Engineer: The target is a DUF6314 domain-containing protein from Pseudonocardiaceae.

Target sequence: MPFAITDLTAHFAGSWRLSREIVATDGEPIGTADGEAVFTVEDGVLVYRETGRMRLGAYTGPMSRTLRYHPAGGGRAAVHFDHGGFFHDLDLSTGAWATDHPCRDDIYRGEYLVLDAGHWRQEWVVTGPAKDHVITTRFTRG

Starting minibinder: GIDIKEFMEKLKEKYKDDPEYWIIKRFANAILTGKMKPDESDPIIKDVIEKMKEVYKDLYGEDLEL

Modelled complex:
């Protein structure tokens, strides 16, 4: 049963370990990543910063990404890229949410699932002319 | 030769709203600087190469050869 979120900032603020898998939709493994995600509150915005290392084919190297979660009350937020552009909506009031982001010829279909106070995950199905894969990221508090 | 700074700025302009832009920018820079081979058998690298070809065409009016 999903874990309902009544205060997005209270639930997510702080540090999370992350584990990521990238798999082709036919099941073939493409890559992995491991690292940390930290949510900090900056002027009412929950700033998500992930850092770590990724392995794709022969590539092994650093990864980093910043997103901005703008709380809209309860378990809701608008999620933006670091540069300020809109990424997707979010409503975790039931602990589960499905969303999407069309980008040029690609479409990203995302699902969030909150399992308990210390575990949540995202899954993104990515389709496009040269893309056909699933990215799963699992987060554990600490 | 390719002006890497100019290329990467155009790449950002065109693809900054892609949720995988952090991969695109890292791999494009690695390919341009010779730190990674442009291996199209990897579907993520193939996508990055296609995006690099679009940027190159926009900047120089020519087809990128890797």

Analyst: All structures and outcomes here are computed predictions, and none has been checked by experiment.

Engineer: The first round changes binder lysine 16 to tyrosine and aspartate 42 to asparagine. Lys16 rests against target His83 with a backbone hydrogen bond, while Asp42 grazes target Leu56 and Gly57. Is the pair likely to strengthen binding?

Analyst: No, it probably weakens it, so the start remains our template. Tyr16 keeps the His83 contacts and Asn42 bonds to the backbone of target Ile30, but binder Asp17 loses its hydrogen bond to His83. That loss may matter, though neither swap can be blamed separately.

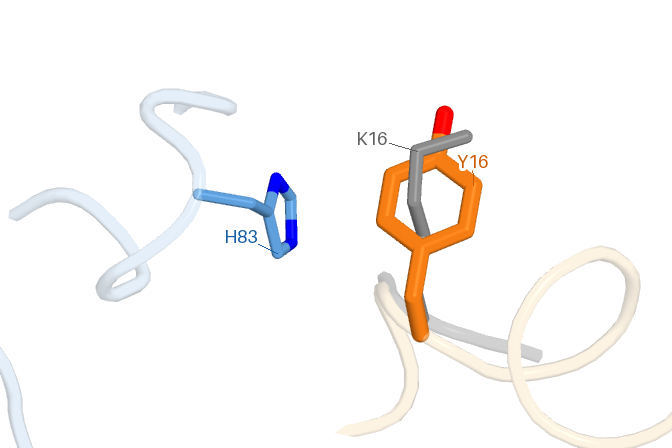
Lysine 16 to tyrosine beside target His83, with the old side chain gray, the new one orange and target residues blue. Only one of the repeated predictions is pictured each time, with dashes for its possible hydrogen bonds; some don't hold up in repeat predictions, and the text doesn't count them.

Engineer: Next come proline 19 to valine and glutamate 54 to tyrosine. The binder's loop residue Pro19 nestles among target Phe81, Phe87, His101 and Tyr108, and Glu54 in helix 3 forms a salt bridge with target Arg104. Would this variant improve our hit?

Analyst: No, it is predicted to be a large setback. The binder cannot be placed reliably, so there are no contacts to explain why.

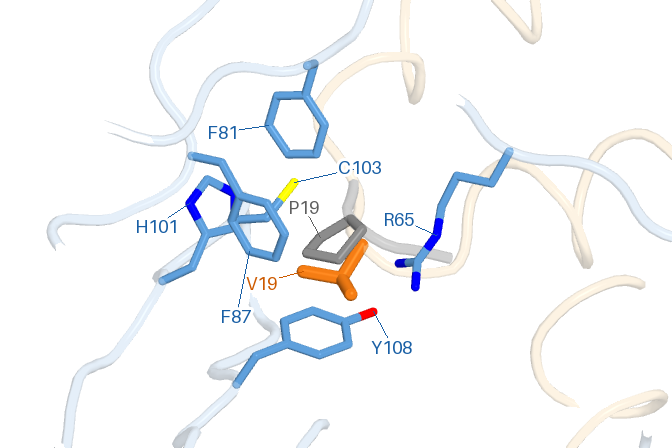
Proline 19 to valine, with target Arg65, Phe81, Phe87, His101, Cys103 and Tyr108.

Engineer: Binder Tyr15 in helix 1 leans on target Arg104, and Trp22 in helix 2 on target Met54, Met63 and Arg65. What is the impact of changing tyrosine 15 to phenylalanine and tryptophan 22 to tyrosine?

Analyst: Predicted binding strength increases, and both swaps enter the template. Phe15 still meets Arg104. Tyr22 keeps Met63 and Arg65 and adds a hydrogen bond to target Arg20. A ring with a hydroxyl may suit this partly polar patch, although the swaps share the credit.

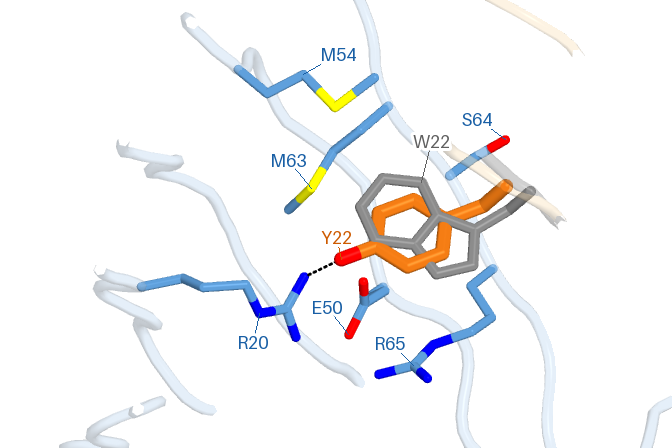
Tryptophan 22 to tyrosine, with target Arg20, Met54, Met63 and Arg65.

Engineer: Now take proline 19 to glutamine with tyrosine 22 to methionine. Pro19 sits in the target's aromatic cluster, and Tyr22 holds that Arg20 bond. Is this an improvement or a regression?

Analyst: A predicted regression. Gln19 touches target Phe87, Tyr108 and Trp124 but leaves Phe81, His101 and Cys103, while Met22 only brushes target Ser64. Poorer fit at either position could be responsible.

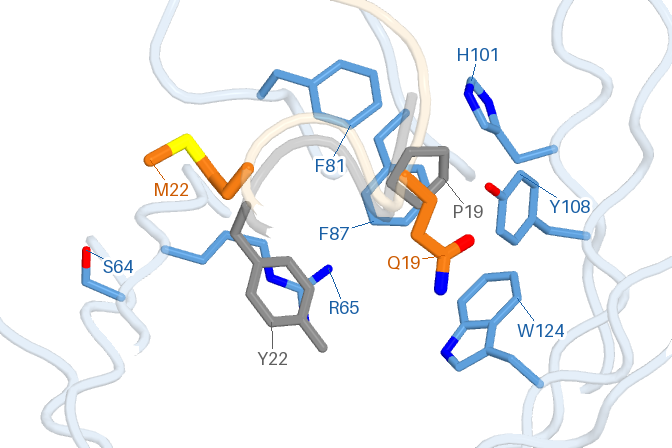
Proline 19 to glutamine and tyrosine 22 to methionine, with target Ser64, Arg65, Phe87, Tyr108 and Trp124.

Engineer: Binder loop residue Asp18 touches target Cys103, hydrogen bonds to Tyr108 and pairs with Lys131, though it lies near the like-charged Asp106. What happens to affinity on changing aspartate 18 to isoleucine?

Analyst: Computed affinity falls. Ile18 lies against target Cys103 and Arg104, but a hydrocarbon side chain can make neither polar bond. Those bonds apparently outweigh any repulsion from Asp106.

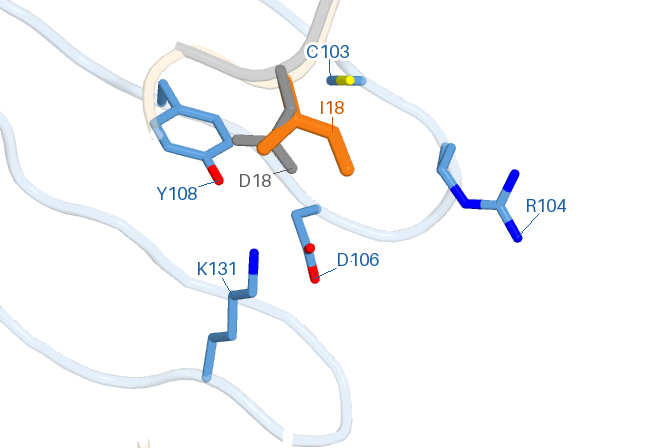
Aspartate 18 to isoleucine, with target Cys103, Arg104, Asp106, Tyr108 and Lys131.

Engineer: The ring of binder Phe15 lies against target Arg104. Is phenylalanine 15 to lysine likely to strengthen binding?

Analyst: No, it is predicted to weaken it greatly. Lys15 brings a positive charge close to the positive Arg104, and repulsion is the likely cause.

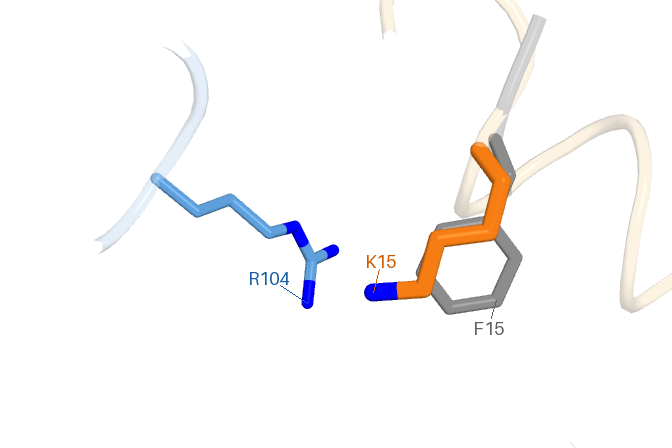
Phenylalanine 15 to lysine beside target Arg104.

Engineer: This round pairs proline 19 to glutamine with glutamate 20 to tyrosine. Next to Pro19 and its aromatic contacts, binder Glu20 hydrogen bonds to target Tyr108 and His133, touches Ile135 and forms a salt bridge with Lys131. Would this make a better template?

Analyst: No, the prediction is a severe setback. Gln19 again meets target Phe87, Tyr108 and Trp124. Tyr20 keeps His133 and Ile135 but gives up Tyr108 and the salt bridge, and binder Tyr22 loses its bond to target Arg20. Removing the charge may compound a poorly seated loop.

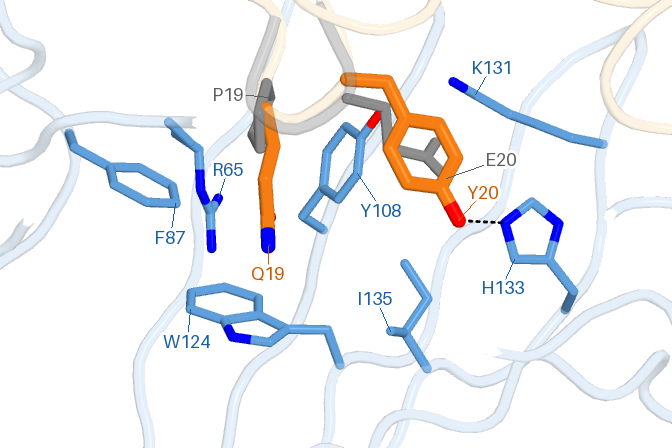
Proline 19 to glutamine and glutamate 20 to tyrosine, with target Phe87, Tyr108, Trp124, Lys131, His133 and Ile135.

Engineer: Binder Tyr22 bonds to target Arg20 and rests on Met63 and Arg65. How does tyrosine 22 to arginine affect binding strength?

Analyst: Modelled binding strength decreases sharply. Arg22 gains a salt bridge with target Glu50, but sits near target Arg20 and Arg65. One favorable pairing probably cannot offset those positive neighbors and the missing ring.

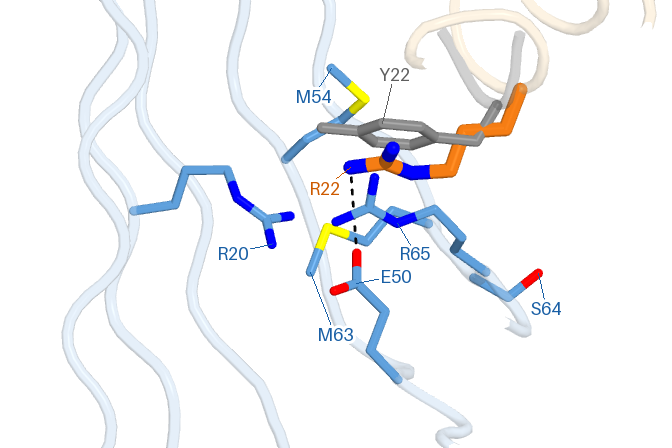
Tyrosine 22 to arginine, with target Arg20, Glu50, Met63, Ser64 and Arg65.

Engineer: Binder Ile23 contacts target Met54 and Leu56, while binder Lys51 lies near the like-charged target Lys131. Is isoleucine 23 to leucine with lysine 51 to glutamate an improvement or a regression?

Analyst: Neither; it is predicted to perform on par, and the template stays. Glu51 forms a salt bridge with Lys131, while Leu23 keeps Met54 and loses Leu56. The effects may cancel, or both may be small.

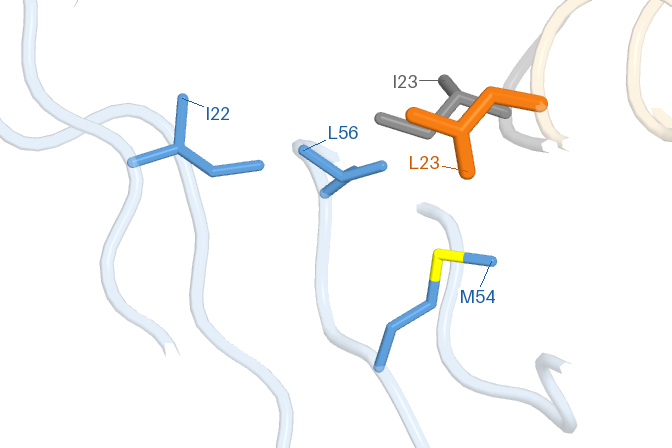
Isoleucine 23 to leucine, with target Ile22, Met54 and Leu56.

Engineer: In the template, loop residue Asp42 only skims target Gly57 and Ala58. What happens to affinity with aspartate 42 to asparagine alone?

Analyst: Predicted affinity rises, and Asn42 joins the template. Its amide can donate a hydrogen bond, which aspartate normally cannot, and it bonds to the backbone of target Ile30. Binder Phe27, Pro43 and Ile44 gain contacts with target Met54, Ile30 and Ile22 respectively, suggesting a closer fit. This casts suspicion on Tyr16 in the first round, although the template differed then.

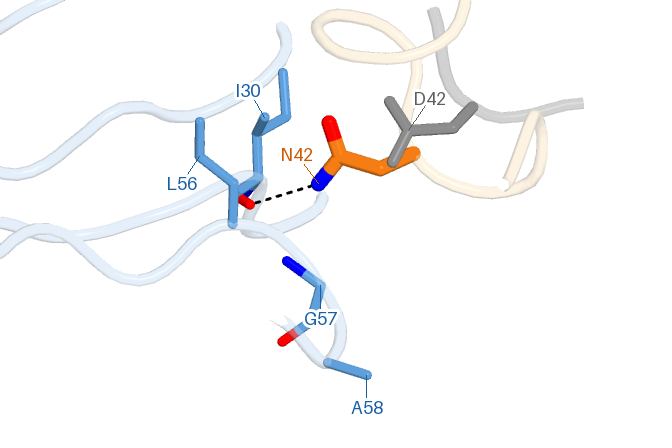
Aspartate 42 to asparagine, with target Ile30, Leu56, Gly57 and Ala58.

Engineer: Phe27 in binder helix 2 presses against target Met54, Leu56 and Tyr59. Is phenylalanine 27 to valine likely to strengthen binding?

Analyst: Yes, that is the prediction, so Val27 is carried forward. It keeps only Tyr59, but binder Arg26 gains a hydrogen bond to target Ser64, and binder Ala30 and Met36 reach target Tyr59 and Ala58 respectively. The smaller side chain may let its neighbors settle onto the target.

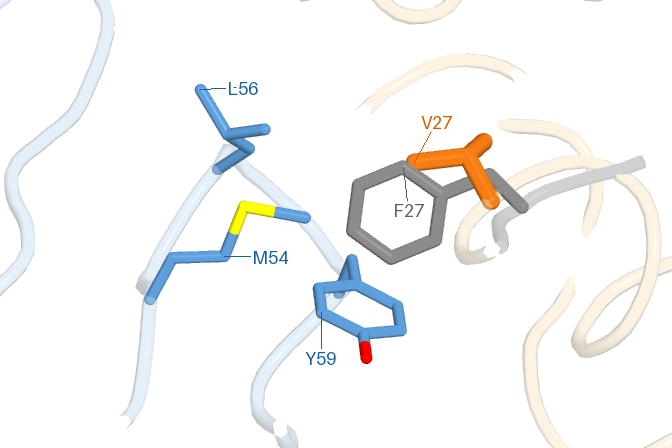
Phenylalanine 27 to valine, with target Met54, Leu56 and Tyr59.

Engineer: Consider aspartate 18 to valine with proline 19 to glutamine. Asp18 still bonds to target Tyr108 and Lys131, and Pro19 occupies the aromatic cluster. Would switching to this variant improve our hit?

Analyst: No, a setback is expected. Val18 retains only target Cys103, and Gln19 trades target Phe81, His101 and Cys103 for Trp124. Lost polar bonds and the loss of proline's rigidity could both contribute.

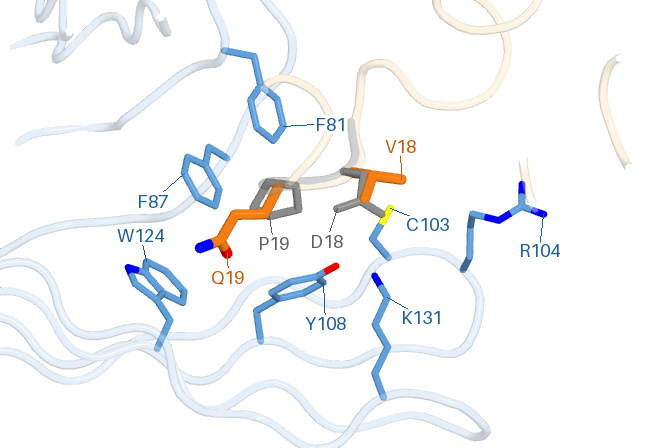
Aspartate 18 to valine and proline 19 to glutamine, with target Phe81, Phe87, Cys103, Tyr108, Trp124 and Lys131.

Engineer: Binder Asp17 hydrogen bonds to target His83 and has a backbone bond to His101. Ile44 in helix 3 touches target Ile22, Ile30, Leu56 and His133. What is the impact of aspartate 17 to glutamate plus isoleucine 44 to valine?

Analyst: Computed binding strength is essentially unaffected, and neither swap is kept. Glu17 preserves both bonds and adds packing against target Phe81 and His83, while Val44 holds just Ile30 and Leu56. These conservative changes seem to preserve what matters, or to offset each other.

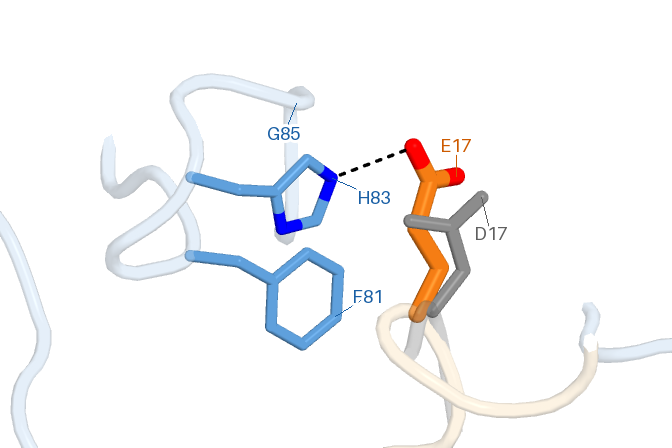
Aspartate 17 to glutamate, with target Phe81, His83 and Gly85.

Engineer: Binder Glu54 has its salt bridge with target Arg104. Is glutamate 54 to arginine an improvement or a regression?

Analyst: Neither; predicted binding is on par, so Glu54 stays. Arg54 puts a like charge near Arg104, and the contacts do not explain why that is tolerated. The salt bridge appears dispensable.

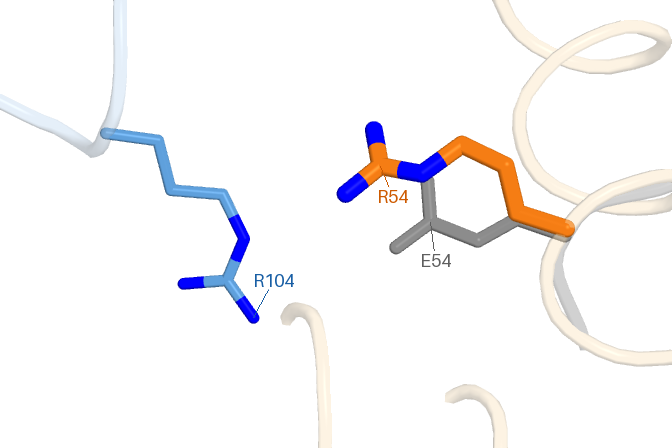
Glutamate 54 to arginine beside target Arg104.

Engineer: Binder Phe15 still rests on target Arg104. What happens to affinity with phenylalanine 15 to glutamine?

Analyst: Modelled affinity holds steady, and the template is unchanged. Gln15 hardly reaches Arg104, so the ring's packing seems to add little. That supports charge as the reason lysine fares so badly here.

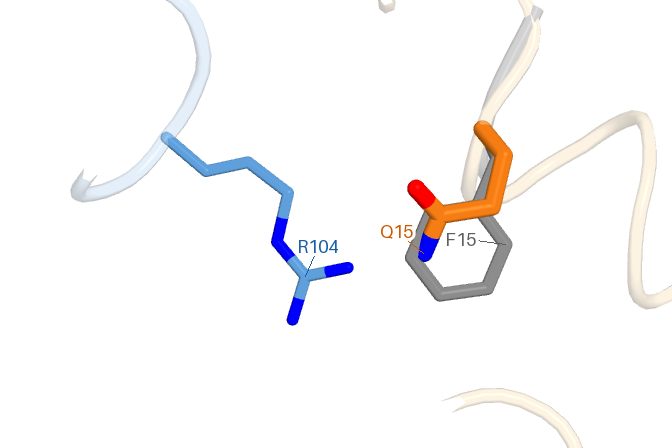
Phenylalanine 15 to glutamine beside target Arg104.

Engineer: Binder Glu20 pairs with target Lys131, bonds to His133 and touches Tyr108 and Ile135. Is glutamate 20 to tryptophan likely to strengthen binding?

Analyst: No, it is expected to weaken it. Trp20 spreads across target Arg20, Arg65, Tyr108 and Ile135, but loses the salt bridge and the hydrogen bond. Extra bulk apparently cannot replace those polar interactions.

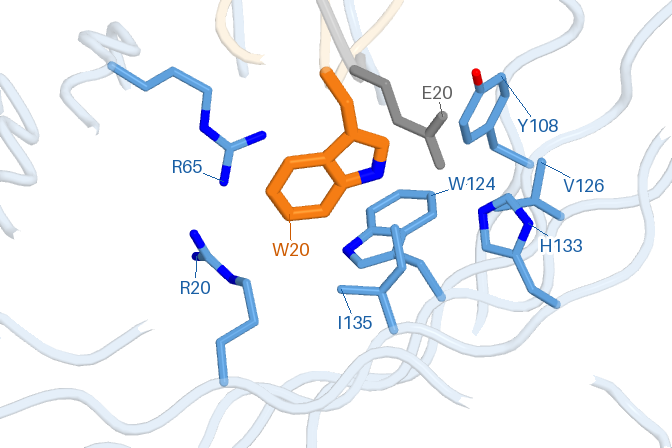
Glutamate 20 to tryptophan, with target Arg20, Arg65, Tyr108, His133 and Ile135.

Engineer: Which design comes out best overall?

Analyst: The template carrying tyrosine 15 to phenylalanine, tryptophan 22 to tyrosine, phenylalanine 27 to valine and aspartate 42 to asparagine. Its predicted binding is far better than the start's, and its interface is modelled with confidence.

Final sequence: GIDIKEFMEKLKEKFKDDPEYYIIKRVANAILTGKMKPDESNPIIKDVIEKMKEVYKDLYGEDLEL

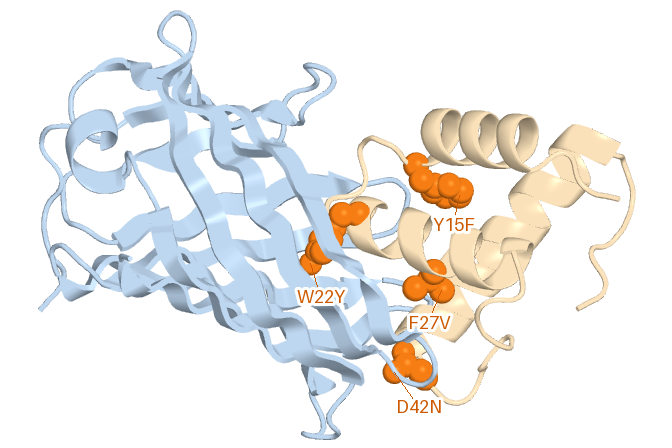
The whole final complex, with the target pale blue, the binder pale orange and side chains that differ from the start as orange spheres.

Engineer: What does this target want from a binder?

Analyst: The predictions favor a binder loop with acidic side chains at 18 and 20, both pairing with target Lys131 and hydrogen bonding to Tyr108 and His133 respectively. Between them, proline suits the target's aromatic cluster. Every variant lacking Pro19 fares worse, although each also carries another swap.

Along binder helix 2, they favor tyrosine at 22, reaching target Arg20, and a small hydrophobic residue at 27 against target Tyr59. At binder position 42, they favor a neutral amide that bonds to the backbone of target Ile30. Binder position 15 accepts phenylalanine or glutamine, and 54 tolerates either charge.

They argue against a positive charge at binder position 15 or 22, where target arginines lie close, and against trading the loop's acids at 18 and 20 for hydrophobic side chains.